# A minibinder against Streptococcus gordonii phosphoribosyl-ATP pyrophosphatase

The helical site on phosphoribosyl-ATP pyrophosphatase from Streptococcus gordonii posed a problem of mixed chemistry. Small and aliphatic residues lay beside lysines and glutamates, so a binder had to cover nonpolar surface without burying polar groups that then lacked partners. All structures and binding outcomes described here were computed predictions, not laboratory measurements.

Target sequence: MLETLYQEALKRKKEPKEGSYTSYLYDKGLDKILKKVGEEATEVVIAAKNDDKNEMANETADLLYHMAVALVETGVSLEEVEAVLQARQGKQSRIHDRPEIDQY

Starting minibinder, 66 residues: SDEEALLDAFLADQKAFLARITGSKNGDGAIFTTFADDDTLERFADWLESYFARHPRVKERFDRRR

Modelled complex:
């Protein structure tokens, strides 16, 4: 799913389209895109406190979409993000066992 | 507008907070990994609750988003 969002965001960056919200975001630039990411992250937390699964799904989708646009705009690949997450997942496992990690 | 200025200030404060609690030098990137870590996500949720209590007009902006 996130790969699909990334590829569509990348296509829109290469092929701007009049009336496209994604093309509007690229036109406004990184600061606007990151504001949307922060807004949608906030909306996800708010929706989690609501008892409405549909709102939670919608806000999570909006967050993932804007994060994909931000990754394309900054030139960061999904592989780079996955590497960070996998490294942290290993550290999170070791955090539950973790005195060795604190030796950094 | 006044609402946009409040939102801009909130987003700057959010970025700074997330950078601090993740230990990230790149505050722009901290939001991307916040949701992958239960401790960081819990701190973010607590911070938002406290922030909205201190800044009710910011909370109003999010309540009216439709």
């Amino acid at each position: 799913m996130l790969e699909t969002l990334y590829q569509e965001a990348l296509k829109r960056k290469k092929e701007p389209k009049e009336g496209s919200y994604t093309s509007y975001l690229y036109d406004k630039g990184l600061d606007k895109i990151l504001k949307k990411v922060g807004e949608e992250a906030t909306e996800v937390v708010i929706a989690a406190k609501n008892d409405d699964k549909n709102e939670m799904a919608n806000e999570t989708a909006d967050l993932l979409y804007h994060m994909a646009v931000a990754l394309v705009e900054t030139g960061v690949s999904l592989e780079e993000v996955e590497a960070v997450l996998q490294a942290r997942q290993g550290k999170q496992s070791r955090i539950h066992d973790r005195p060795e990690i604190d030796q950094y | 507008s006044d609402e946009e200025a409040l939102l801009d200030a909130f987003l700057a404060d959010q970025k700074a907070f997330l950078a601090r609690i993740t230990g990230s030098k790149n505050g722009d990137g901290a939001i991307f990994t916040t949701f992958a870590d239960d401790d960081t996500l819990e701190r973010f949720a607590d911070w938002l609750e406290s922030y909205f209590a201190r800044h009710p007009r910011v909370k109003e902006r999010f309540d009216r988003r439709r």

The binder had four helices. Each design was made from the incumbent, the best design up to that point, and compared with it.

## Helices 3 and 4 and the adjoining loops

The first design carried F52V, and predicted affinity for the target worsened. Phe52, in binder helix 3, had rested against target Ile46, and with valine the binder could not be placed reliably. The short, branched side chain probably could not reach as far as the ring.

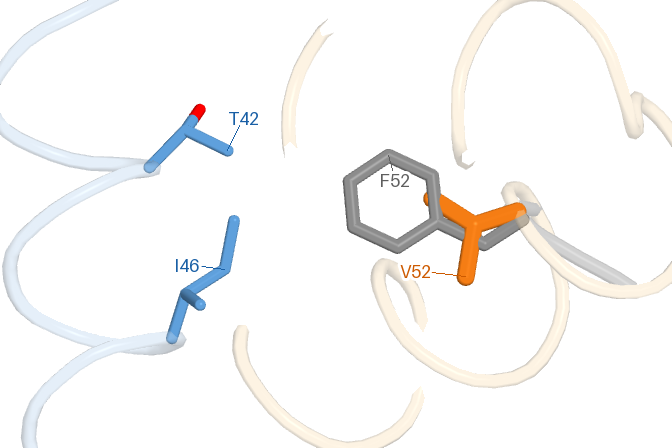
F52V laid onto the earlier design's pose, with the old side chain in gray, the new one in orange and target Thr42 and Ile46 in blue. Here and below, any dashes link polar atoms that lie close in one sampled model; a bond that most other predictions lack is treated as absent in the text.

Next came D38P, whose predicted binding was stronger than the incumbent's. Neither aspartate nor proline at this position in binder helix 3 kept a steady contact with the target, and binder Thr33 lost its hydrogen bond to target Arg88, so the contacts did not explain the gain. Proline restricts the backbone and may have steadied the start of the helix. D38P was carried forward.

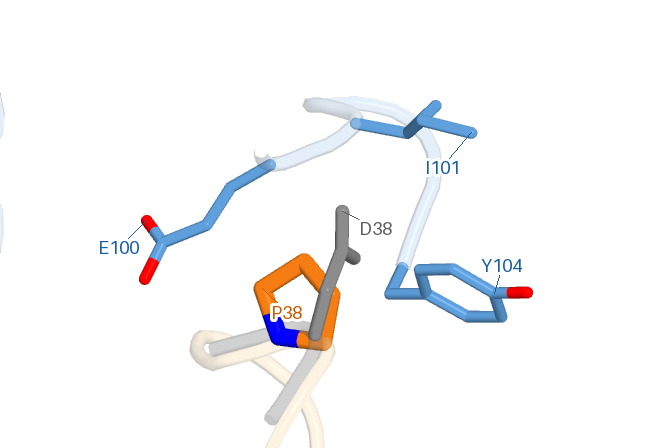
D38P, shown with target Glu100, Ile101 and Tyr104.

The R65Y design, built from that incumbent, was predicted to bind neither more nor less strongly. Arg65, in a binder loop, had sat near the like charge of target Lys36, whereas tyrosine only grazed target Glu43. Any relief from repulsion apparently counted for little, and arginine stayed.

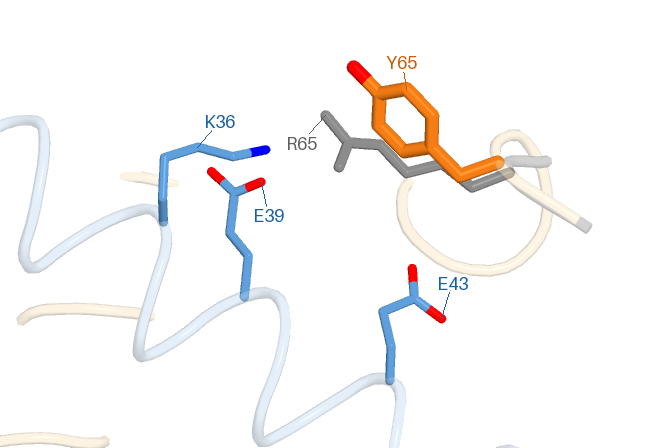
R65Y, shown with target Lys36, Glu39 and Glu43.

D37L left an equally good binder in the prediction. Loop residue Asp37 had no stable target contact in the incumbent, while leucine lay against target Gln92 in a shifted pose. Binder Ile31 reached target Met67, and binder Arg65 paired with target Glu55. Binder Thr33 traded packing for a hydrogen bond at target Arg88, and binder Arg66 left target Ile46. These changes may have offset one another, and the replacement was not kept.

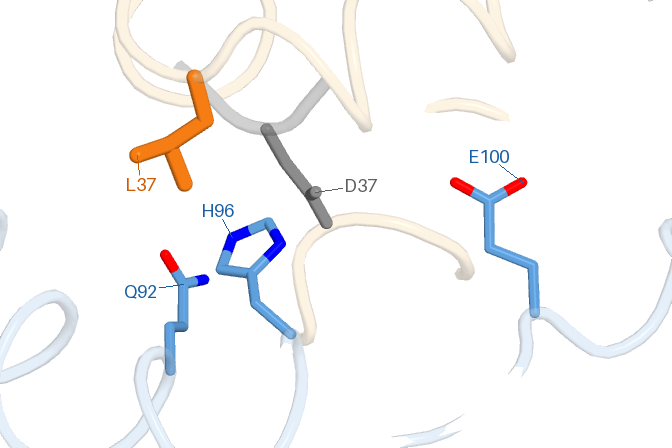
D37L, shown with target Gln92, His96 and Glu100.

Introduced into the incumbent, F62H greatly loosened predicted binding. Phe62, in binder helix 4, had covered target Thr42, Glu43 and Ile46, and the histidine design had no dependable bound arrangement. A smaller, more polar ring was probably a poor match for the isoleucine and the carbon atoms of its neighbours. Phe62 was retained.

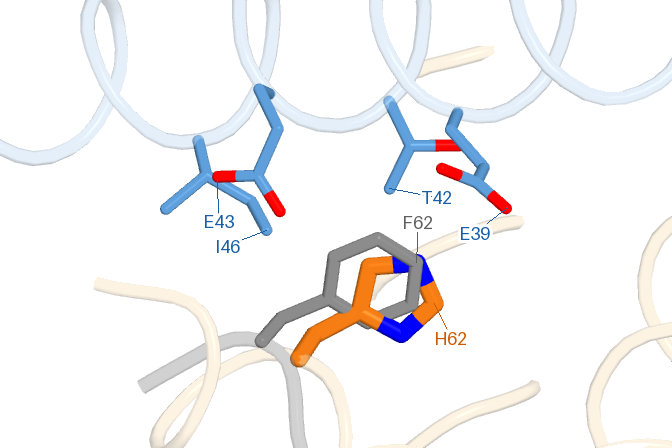
F62H, shown with target Glu39, Thr42, Glu43 and Ile46.

## Helix 2 and the middle of the site

With D28V, computed affinity improved. Asp28, in binder helix 2, had leaned on target Leu34, whereas valine settled against target Met67 and Leu71. Binder Ile31 exchanged target Val37 for Met67, and binder Phe32 gained target Leu2 and Val81. Burying a carboxylate among nonpolar side chains is costly, so its removal plausibly let the helix sit better. D28V joined the incumbent.

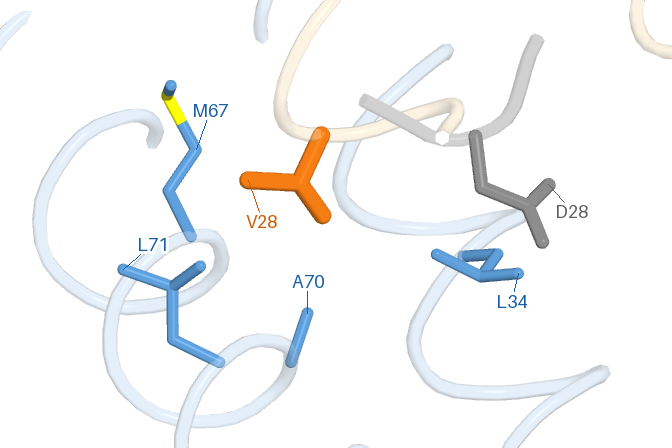
D28V, with the old binder laid onto the new pose beside target Leu34, Met67, Ala70 and Leu71.

Q14I was assessed next, and its predicted binding was far weaker than the incumbent's. Gln14, in binder helix 1, had lain over target Gly38 and hydrogen-bonded to both that residue's backbone and target Thr42. Isoleucine merely brushed them, and binder Phe44 lost contact with target Ala41. Glycine leaves the backbone accessible, and a hydrocarbon side chain could not replace glutamine's bonding there, which probably explained the loss. Gln14 stayed.

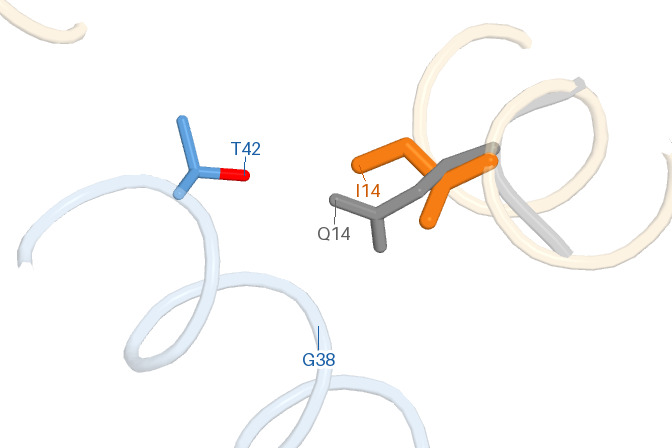
Q14I, shown with target Gly38 and Thr42.

Built from the same incumbent, the F35M design was predicted to be the weaker binder. Phe35, in binder helix 2, had contacted target Ala41, Val44 and Leu63, and methionine kept Ala41 and Leu63 but missed Val44. A flexible chain seemed to fill this nonpolar patch less well than a broad ring, and the replacement was dropped.

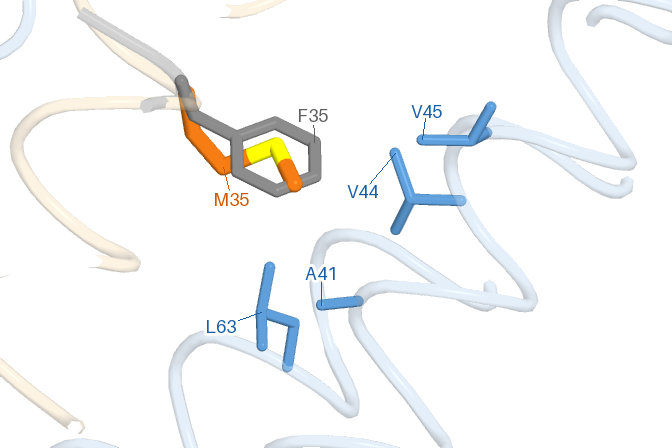
F35M, shown with target Ala41, Val44, Val45 and Leu63.

F35W and F62S together left a far weaker predicted binder. Binder Phe35 had covered target Ala41, Val44 and Leu63, and binder Phe62 had covered target Thr42, Glu43 and Ile46, but the new design could not be positioned with confidence. Tryptophan may have been too bulky, and serine removed a ring that had already appeared sensitive to change. Their effects could not be separated, and neither was kept.

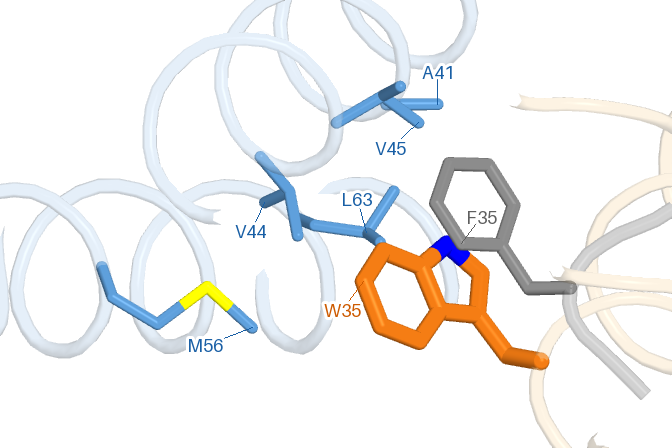
F35W, shown with target Ala41, Val44, Val45, Met56 and Leu63.

Placed in the incumbent, T33I sharply loosened modelled binding. In this incumbent, Thr33 of binder helix 2 had both packed against and hydrogen-bonded to target Arg88. With isoleucine, no reliable complex emerged. Loss of the hydroxyl was at best a partial explanation, since D38P had improved the prediction while losing the same bond. The incumbent was unchanged.

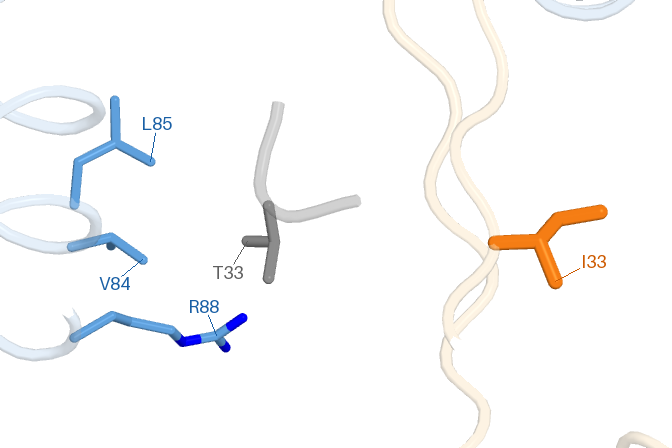
T33I laid onto the earlier design's pose, with target Val84, Leu85 and Arg88.

With A36S, predicted affinity was maintained. Ala36, in binder helix 2, had only skimmed target Leu85, and serine made similarly faint contact with target Leu85 and Gln92. The added hydroxyl apparently had little to gain or disturb, and it was not adopted.

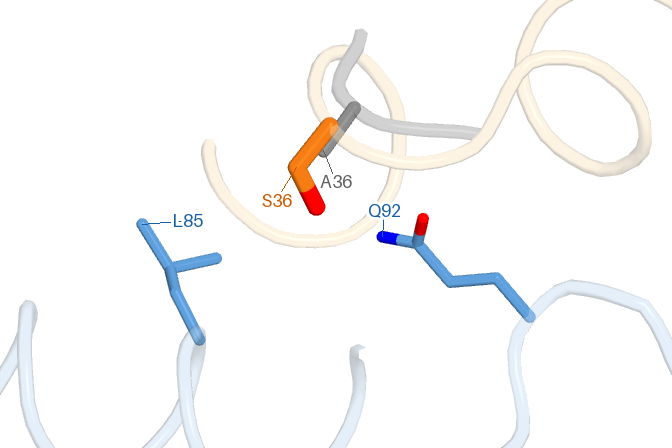
A36S, shown with target Leu85 and Gln92.

For F44Y, computed binding was weaker than the incumbent's. Phe44, in binder helix 3, had sat against target Ala41 and Val45. Tyrosine kept Val45 and formed a hydrogen bond to target Thr42, but lost Ala41. The new bond may not have repaid the lost packing and the cost of taking a hydroxyl out of water. Phe44 remained.

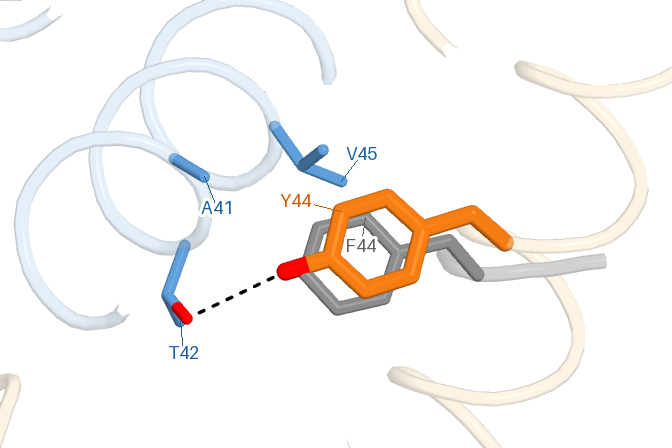
F44Y, shown with target Ala41, Thr42 and Val45.

The G27L design was built from the incumbent and was predicted to be the stronger binder. Gly27, in binder helix 2, had made no lasting target contact, whereas leucine reached target Leu34 and Val37. The pose shifted, and binder Phe32 lost target Leu71. The added nonpolar coverage probably outweighed that loss, perhaps helped by leucine's greater preference for a helix. G27L was carried forward.

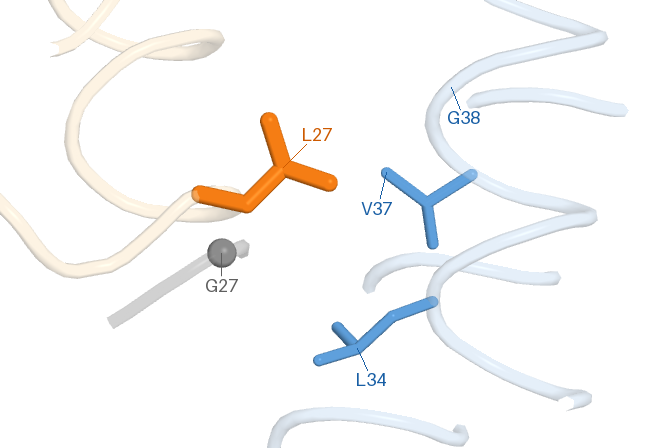
G27L, shown with target Leu34, Val37 and Gly38.

## Polar side chains around the interface

Q14N and R65H together left the binder weaker in the prediction. Asparagine, a methylene shorter than binder Gln14, lost the hydrogen bonds to target Gly38 and Thr42 and scarcely reached either residue. Binder Arg65 had by then formed salt bridges with target Glu40 and Glu43, though still near target Lys36, and histidine held no steady contact. The earlier Q14I and R65Y results made position 14 the likelier cause, but this design did not isolate it. Both replacements were discarded.

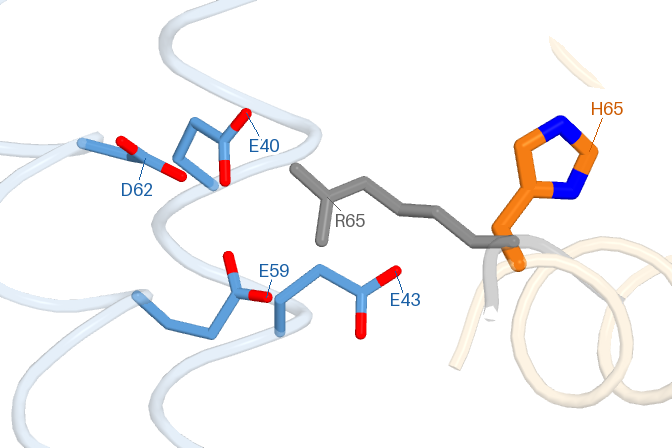
R65H, shown with target Glu40, Glu43, Glu59 and Asp62.

Engineered into the incumbent, T40L preserved predicted binding. Neither threonine nor leucine at this position in binder helix 3 engaged the target consistently. Extra hydrophobic surface presumably offered nothing without a partner, and Thr40 stayed.

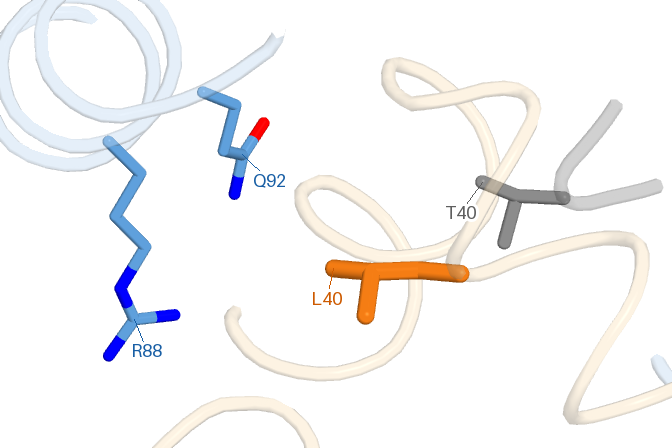
T40L, shown with target Arg88 and Gln92.

The next design carried E49D, and modelled affinity held level. Glu49, in binder helix 3, had formed a salt bridge with target Lys49, and aspartate did the same. The flexible lysine probably accommodated the shorter acid. The incumbent kept glutamate.

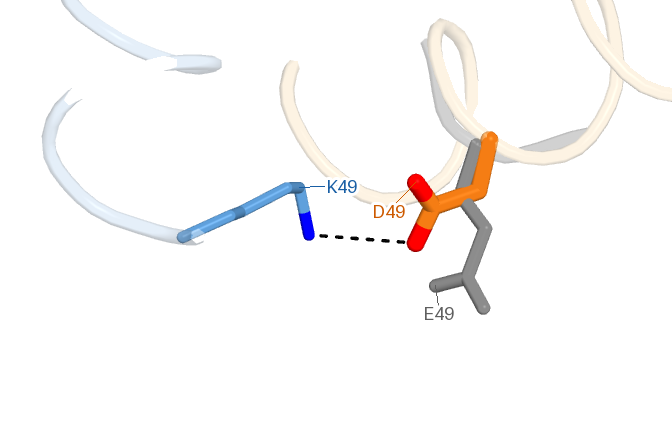
E49D, shown with target Lys49.

## Positions near the target's C-terminal region

G29I and T33I were assessed together, and predicted binding was stronger than the incumbent's. In binder helix 2, Gly29 had lacked a steady partner, and Ile29 now met target Val81. Ile33 lay against target Arg88, as Thr33 had done in this incumbent without a hydrogen bond.

T33I alone had fared much worse, but in a binder lacking both Leu27 and Ile29. The shifted pose or the new neighbour may have changed what position 33 could accept. Because G29I was never tried alone, neither replacement could be given the credit, and both were carried forward.

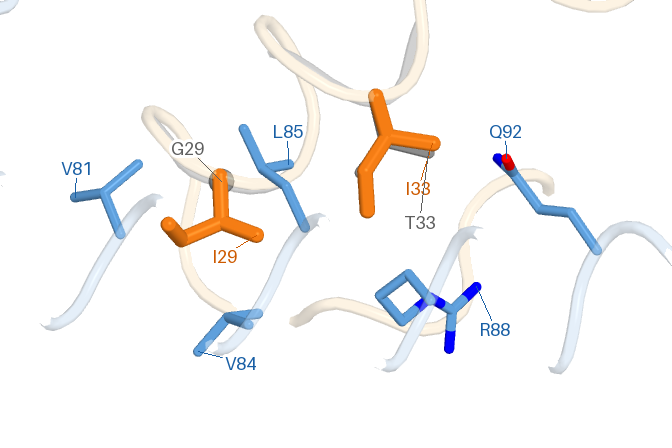
G29I and T33I, shown with target Val81, Val84, Leu85, Arg88 and Gln92.

Made from that incumbent, the F17I design was predicted to be neither stronger nor weaker. Neither side chain at this position in binder helix 1 stayed in contact with the target. Binder Phe62 lost its contact with target Glu39 at no evident cost. Phe17 was retained.

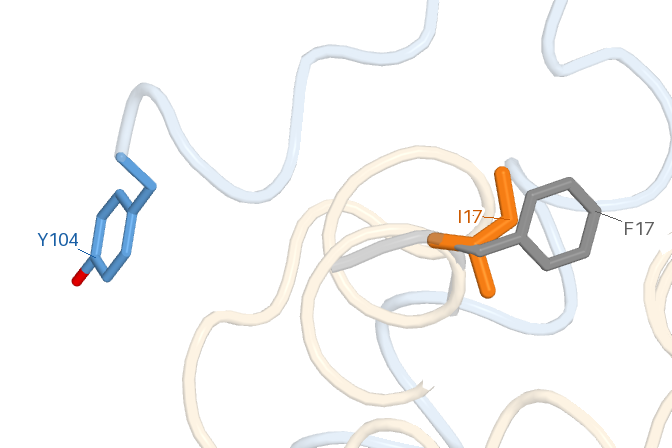
F17I, shown with target Tyr104.

## The interface as a whole

The best design combined G27L, D28V, G29I, T33I and D38P. It was predicted to bind far better than the starting design, and its interface was modelled with confidence.

Final sequence: SDEEALLDAFLADQKAFLARITGSKNLVIAIFITFADPDTLERFADWLESYFARHPRVKERFDRRR

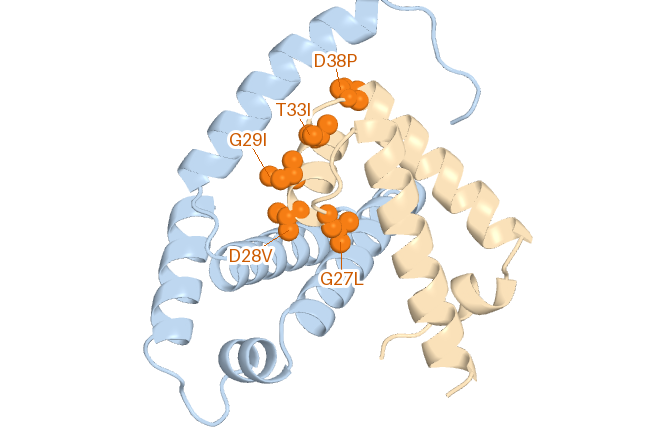
The whole final complex, with the target in pale blue, the binder in pale orange and the side chains that differ from the start as orange spheres.

The predictions favored a broad nonpolar face on binder helix 2, with Leu27 against target Leu34 and Val37, and Val28 against target Met67 and Leu71. Binder Ile31 and Phe32 extended that face but were never varied. Binder Ile29 and Ile33, against target Val81 and Arg88, were supported only as a pair and with Leu27 present.

Along the target helix running from Gly38 to Ile46, the predictions favored phenylalanine at binder positions 35, 44, 52 and 62. Phe35 covered target Ala41 and Val44, Phe44 covered target Ala41 and Val45, and Phe52 and Phe62 shared target Thr42 and Ile46. Beside these rings, binder position 14 was best served by glutamine, which had the length and polarity to hydrogen-bond to target Thr42 and the backbone of Gly38. Either acid served at binder position 49, opposite target Lys49.

The replacements tried singly at binder positions 17, 36, 37, 40 and 65 made little predicted difference, while proline at position 38 helped without a steady contact of its own. The predictions argued against returning an acid to position 28, shortening Gln14 or making it nonpolar, and exchanging the phenylalanines at 35, 44, 52 and 62 for smaller or more polar side chains.